Biochemist: A phenylalanine on a strand of our target, a DUF3870 domain-containing protein, meets two helices of a 67-residue minibinder.

The target reads: MDYPENTIYLVGHAKVANDNPISQAYGIFFLSIVVEKDTHRIVDIASNAILEVSRNFVRCMLTGCDLLDGMDEAVSRVRSRYYGSSQKALVAALRDANGRLRDILSVRK

The starting binder reads: SSFEEIAEELADVTRDVAPDLDVRPADRRLRRFLRRNPHASLSEFMQVGASIFNEAYAAYLERKARQ

In silico complex, binder last:
């Protein structure tokens, strides 16, 4: 696929309780994120939310967000604009992705 | 490639949440999809990959519940 050469992939996740009707199609909420290396801005993002409109809304809402230093804004967008039952999972997956990005950038692994 | 890295990350995440689960069959299924669909979008790849690994995870949870 044709993402710019200066981008990286990472995946954030959250476990979803099996007794949640929304979670019946999946037990792990995955959030694949393509970020630009120098700015840490989200270039593309995909989730496994069940509804296609939810997946597209997440992409539209979060593309361009700063995954490193812009977490408060990203979480605020989710909490104020995304009222789907996967809201908590999405916030958790974003925080997990931020942590993974910080680990990647530390290069001390 | 970038999608190979995502496949590896999906497998790693699944191993982290389900340490006793053998992810190799799921990983092979996803990599076969990638070879057969070299122009798949990120969204298409994620839907297939997430479905494959969550199928394995659901079976894992069912087995653990029976122990």

Structural biologist: That is target Phe30. Every structure and outcome here is a computed view of the interface, with no measurement behind it. Each design mutates the template, meaning the best binder so far, and is judged against it.

Biochemist: How do histidine in place of Ser2, valine in place of Ser41 and tyrosine in place of Ser43 affect the bound state?

Structural biologist: It is predicted to be greatly destabilised. In the template, Ser2 has no consistent partner, loop residue Ser41 grazes target Met1, and Ser43 on helix 3 grazes target Ala46 and Arg59. The variant cannot be reliably placed on the target, and those slight contacts don't explain why.

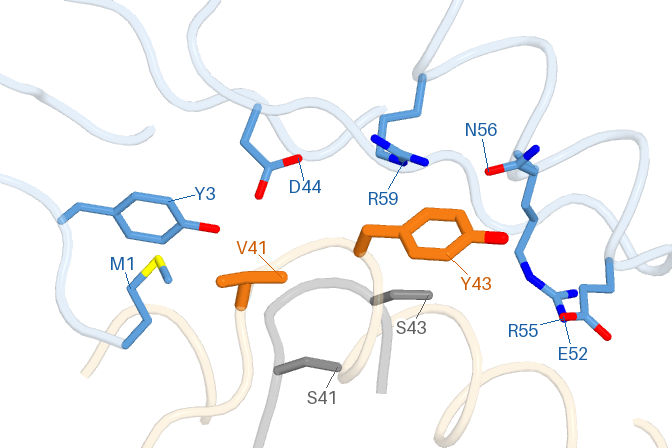
Tyrosine in place of Ser43 and valine in place of Ser41, old side chains gray and new orange, with target residues including Met1 and Arg59 in blue. Dashes in these pictures mark polar contacts in a single prediction; the text counts only contacts that most of the models share.

Biochemist: Would methionine in place of His39, tyrosine in place of Leu42 and tryptophan in place of Met46 destabilise the complex?

Structural biologist: Yes, severely, the prediction says. Binder Leu42 and Met46, on helix 3, flank target Ala46, reaching Asp44 and Ser32 respectively. No dependable arrangement emerges afterwards. The rings may crowd those strands, but no single mutation can be blamed.

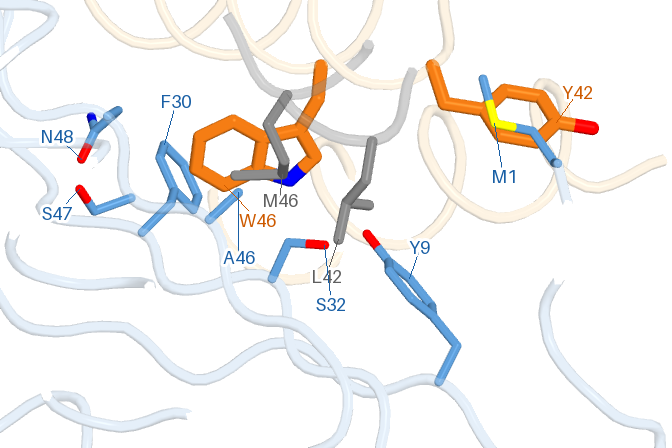
Tryptophan in place of Met46 and tyrosine in place of Leu42, near target Phe30, Ser32 and Ala46.

Biochemist: Characterise binding with just tyrosine in place of Met46.

Structural biologist: Predicted binding is greatly impaired. Flexible methionine fits against target Ser32 and Ala46, whereas tyrosine leaves the binder's position uncertain. A rigid ring probably cannot adapt to that space.

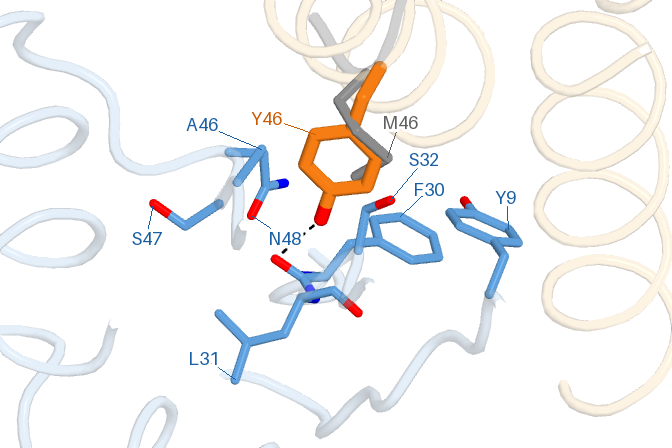
Tyrosine in place of Met46, near target Phe30, Ser32 and Ala46.

Biochemist: What does tyrosine in place of Asn54 do to the bound state?

Structural biologist: The modelled state is strongly destabilised. Asn54, on binder helix 3, rests against target Tyr26 and Ile28 and hydrogen-bonds to the Ile28 backbone. The variant has no convincing fit, perhaps because tyrosine cannot reproduce the small amide's bond.

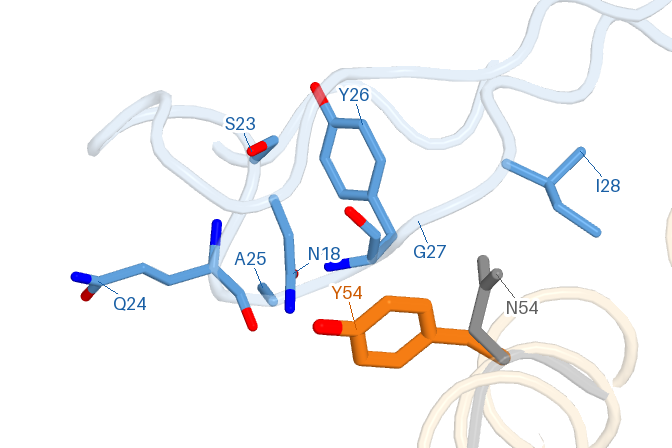
Tyrosine in place of Asn54, overlaid on the template's pose, near target Tyr26, Gly27 and Ile28.

Biochemist: Would you expect histidine in place of Phe3, valine in place of Met46 and isoleucine in place of Asn54 to destabilise the complex?

Structural biologist: Yes, I expect a large loss. The template's Phe3 touches target Met1, Met46 reaches target Ser32, and Asn54 bonds to the target backbone. The new contacts are unresolved. Isoleucine's side chain cannot hydrogen-bond, though any of these mutations could contribute.

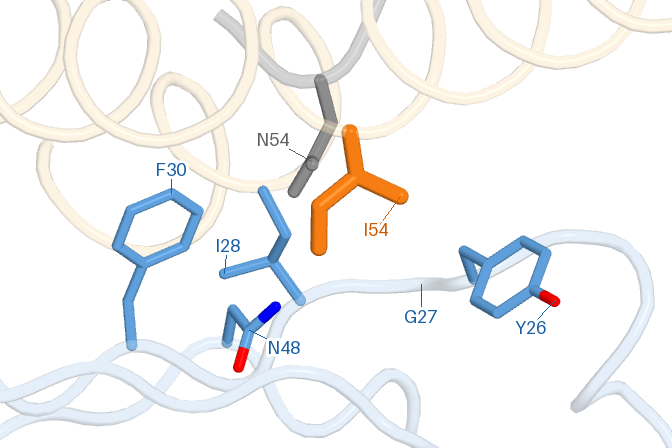
Isoleucine in place of Asn54, near target Tyr26, Ile28 and Phe30.

Biochemist: What is the binding outcome of phenylalanine in place of Ile6?

Structural biologist: Impaired binding, as computed. Ile6, on binder helix 1, leans on target Tyr9. With phenylalanine no trustworthy placement appears, suggesting that shape matters here as well as hydrophobicity.

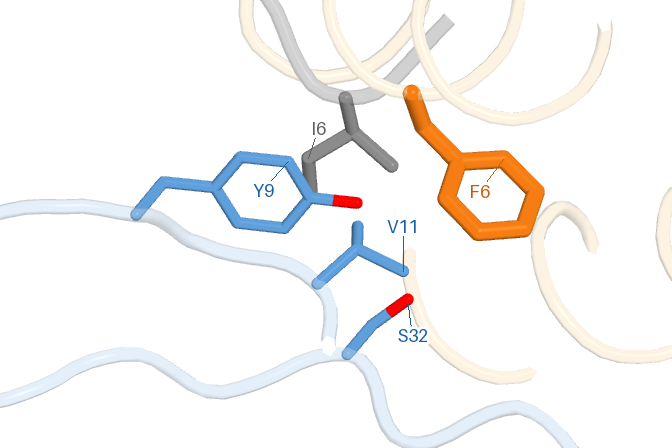
Phenylalanine in place of Ile6, near target Tyr9, Val11 and Ser32.

Biochemist: How does the bound state respond to phenylalanine in place of Asn54?

Structural biologist: It is predicted to be destabilised, with the binder's placement again unclear. Like tyrosine and isoleucine, phenylalanine removes the amide that bonds to target Ile28, a plausible shared cause.

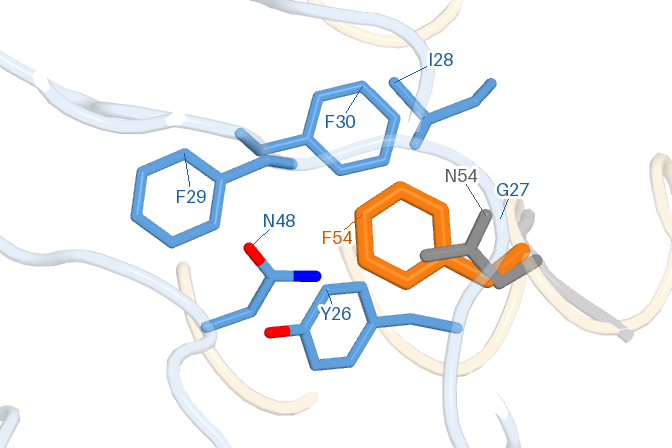
Phenylalanine in place of Asn54, overlaid on the template's pose, near target Tyr26, Ile28 and Phe30.

Biochemist: Would tyrosine in place of Ser2 destabilise the complex?

Structural biologist: No, predicted stability stays about the same. Unlike serine, this helix 1 tyrosine lies against target Tyr3 and Tyr9 and hydrogen-bonds to Thr7. The added contacts bring no evident benefit, so the starting binder remains the template.

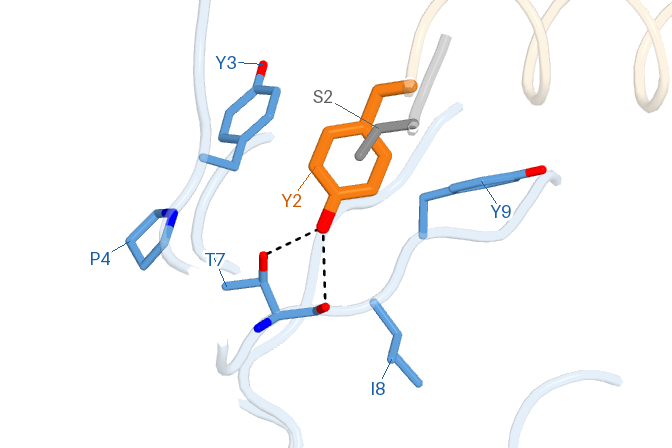
Tyrosine in place of Ser2, near target Tyr3, Thr7 and Tyr9.

Biochemist: Characterise binding with valine in place of Ser2.

Structural biologist: Essentially unchanged in the prediction. Valine also reaches target Tyr3 and Tyr9, but packing at the binder's tip may count for little. Serine stays.

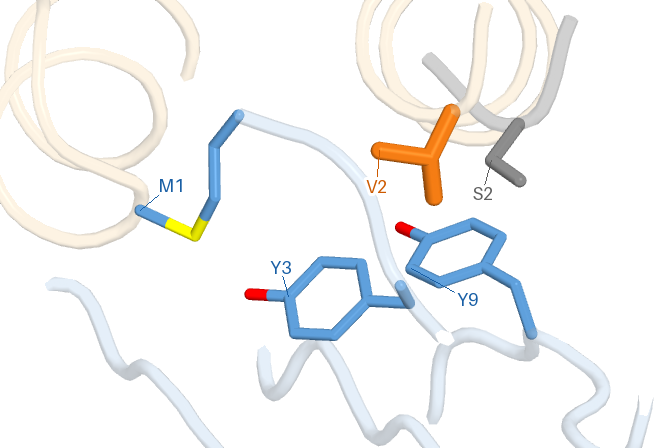
Valine in place of Ser2, near target Met1, Tyr3 and Tyr9.

Biochemist: How does alanine in place of Val13 affect the bound state?

Structural biologist: The modelled state is stabilised. On helix 1, alanine keeps valine's contacts with target His13 and Phe30 but gives up Val11, while binder Asp16 gains packing and a hydrogen bond with target His13. The smaller side chain may let the helix settle closer. This becomes the template.

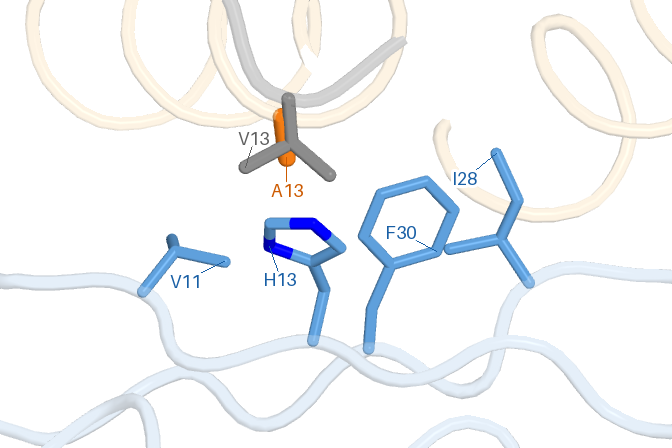
Alanine in place of Val13, near target Val11, His13 and Phe30.

Biochemist: Would glutamate in place of Gln47 destabilise the complex?

Structural biologist: No, it is expected to stabilise it. Gln47, on binder helix 3, touches and hydrogen-bonds to target Arg55. Glutamate makes that a salt bridge, and the paired charges plausibly explain the gain. Glu47 joins Ala13 in the template.

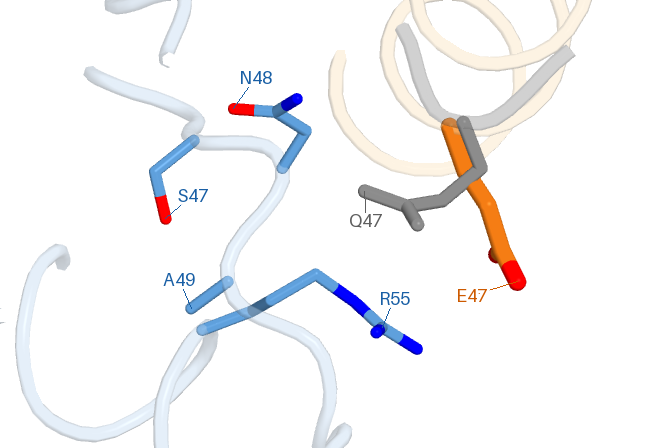
Glutamate in place of Gln47, near target Asn48 and Arg55.

Biochemist: What happens to binding with aspartate in place of Glu9?

Structural biologist: It is predicted to be severely impaired. Glu9, on binder helix 1, contacts target Tyr9 and Val11 and forms a salt bridge with Arg100. Aspartate loses only Tyr9 locally, but binder Glu47 loses its bridge to target Arg55, and binder Asn54 its hold on target Tyr26. The shorter side chain may pull the binder out of position.

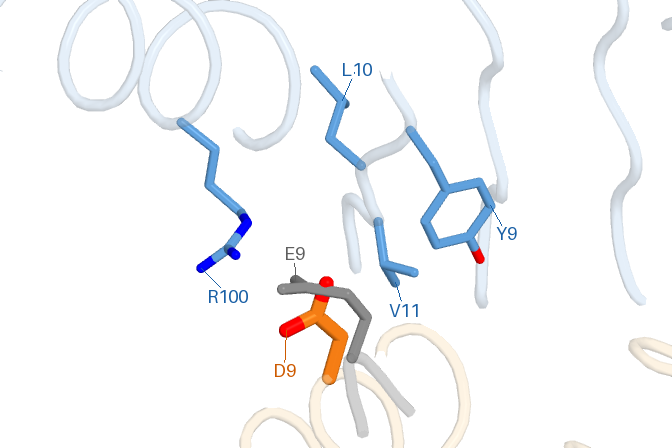
Aspartate in place of Glu9, near target Tyr9, Val11 and Arg100.

Biochemist: How do glycine in place of Ser2, glutamine in place of Glu9 and glutamine in place of Glu47 affect the bound state?

Structural biologist: It is predicted to be greatly stabilised. Binder Gln9 trades the bridge to target Arg100 for hydrogen bonds to the backbone of Tyr9 and Val11, and lies against Leu10 and Val11. An amide both donates and accepts hydrogen bonds, which suits an exposed strand edge. Binder Gln47 returns to hydrogen-bonding with target Arg55, and Gly2 only skims the target. Gln9 is a tempting explanation, but no design isolates it. All three enter the template.

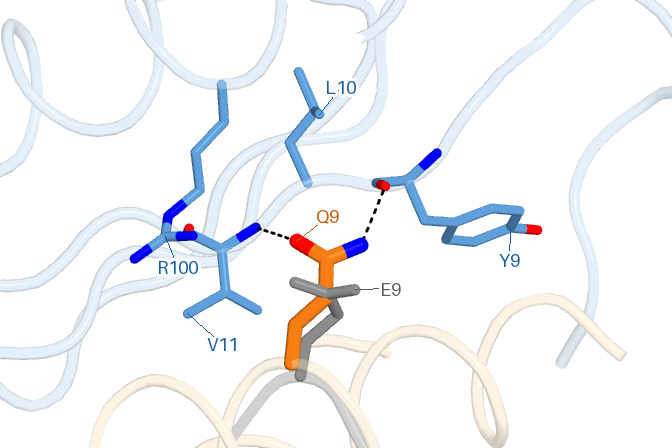
Glutamine in place of Glu9, near target Tyr9, Leu10, Val11 and Arg100.

Biochemist: Would tryptophan in place of Gln9 destabilise the complex?

Structural biologist: Yes, computed stability falls sharply. Tryptophan contacts target Val11, Phe30, Leu31 and Ser32, but the backbone hydrogen bonds vanish, and binder Phe3 and Ile6 both leave target Tyr9. Its bulk probably displaces the start of helix 1.

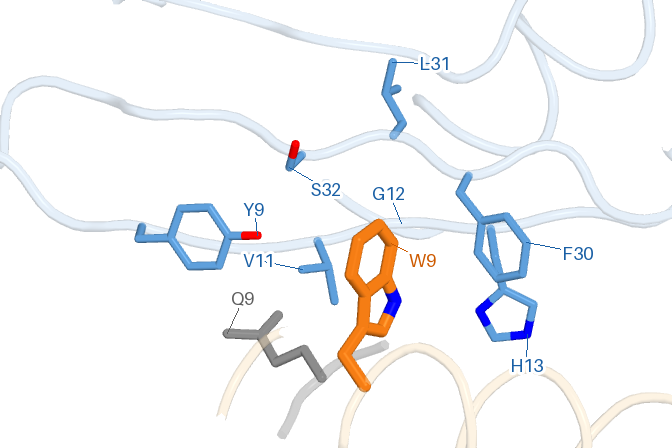
Tryptophan in place of Gln9, near target Val11, Phe30, Leu31 and Ser32.

Biochemist: Characterise binding with tyrosine in place of His39.

Structural biologist: Predicted binding is about the same. This loop histidine only brushes target Met1, and tyrosine finds no lasting partner, so little seems at stake. The template stands.

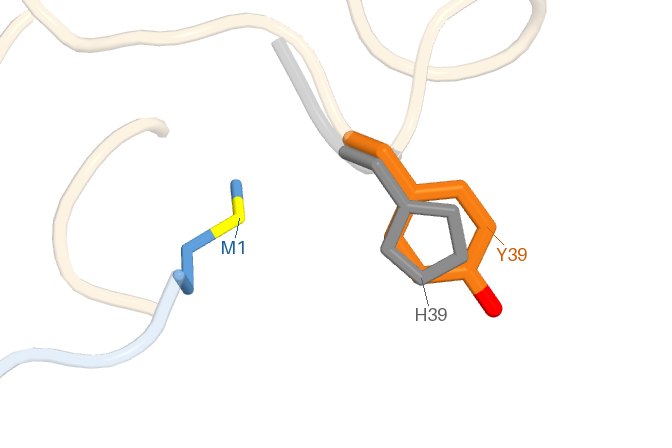
Tyrosine in place of His39, with target Met1.

Biochemist: What does methionine in place of Pro38 do to the bound state?

Structural biologist: Its modelled stability is practically unaltered. A hydrogen bond between the backbones of this loop residue and target Met1 gives way to a glancing contact, so that bond appears dispensable. Proline stays.

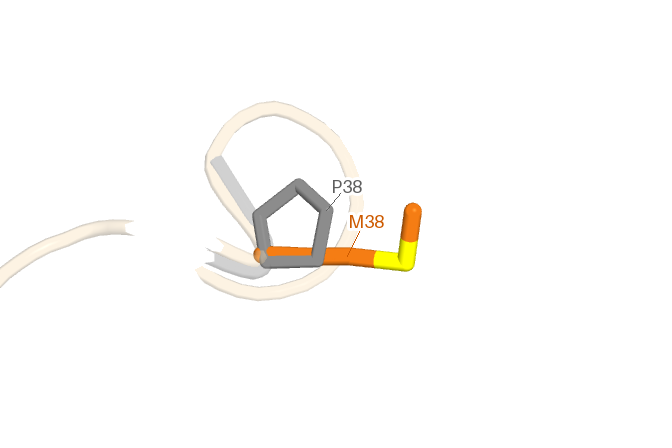
Methionine in place of Pro38, with no target residue close enough to be drawn.

Biochemist: Would leucine in place of Ala13 destabilise the complex?

Structural biologist: Yes, that is the prediction. Leucine adds target Val11 to alanine's contacts, but binder Leu10, Asp16 and Phe53 lose their packing against target Val11, His13 and Phe30 respectively. Like valine, it may hold its neighbours away. Alanine stays.

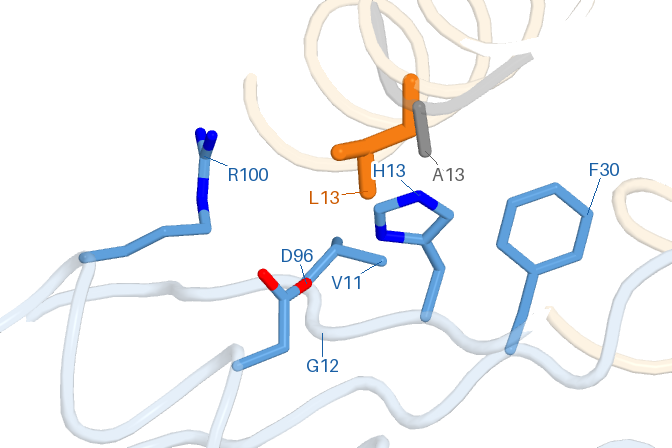
Leucine in place of Ala13, near target Val11, His13 and Phe30.

Biochemist: Which design comes out best overall?

Structural biologist: The one carrying Gly2, Gln9 and Ala13, with the original Gln47 restored. It is predicted to bind far better than the start, through a confidently modelled interface.

Its sequence is: SGFEEIAEQLADATRDVAPDLDVRPADRRLRRFLRRNPHASLSEFMQVGASIFNEAYAAYLERKARQ

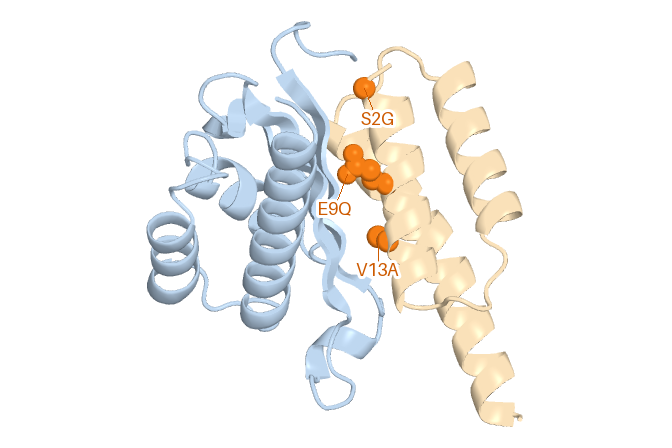
The whole final complex, target pale blue and binder pale orange, with side chains that differ from the start as orange spheres.

Biochemist: So what does this target want from a binder?

Structural biologist: The predictions favour helices 1 and 3 fitting closely over its strands. Binder Leu10, Ala13, Met46, Ala50 and Phe53 surround target Phe30, while binder Val17 and Tyr57 cover target Ile28, though several of these go unvaried.

On the binder, they favour isoleucine at 6, a small side chain at 13, flexible methionine at 46, and amides that reach the target backbone: Asn54 and, with the credit less certain, Gln9. Position 47 suits a polar partner for target Arg55; glutamate wins as a single mutation, although the best design has glutamine. Single mutations at 2, 38 and 39 matter little. The predictions argue against aromatic rings at 6, 9, 46 and 54, aspartate at 9, and extra bulk at 13.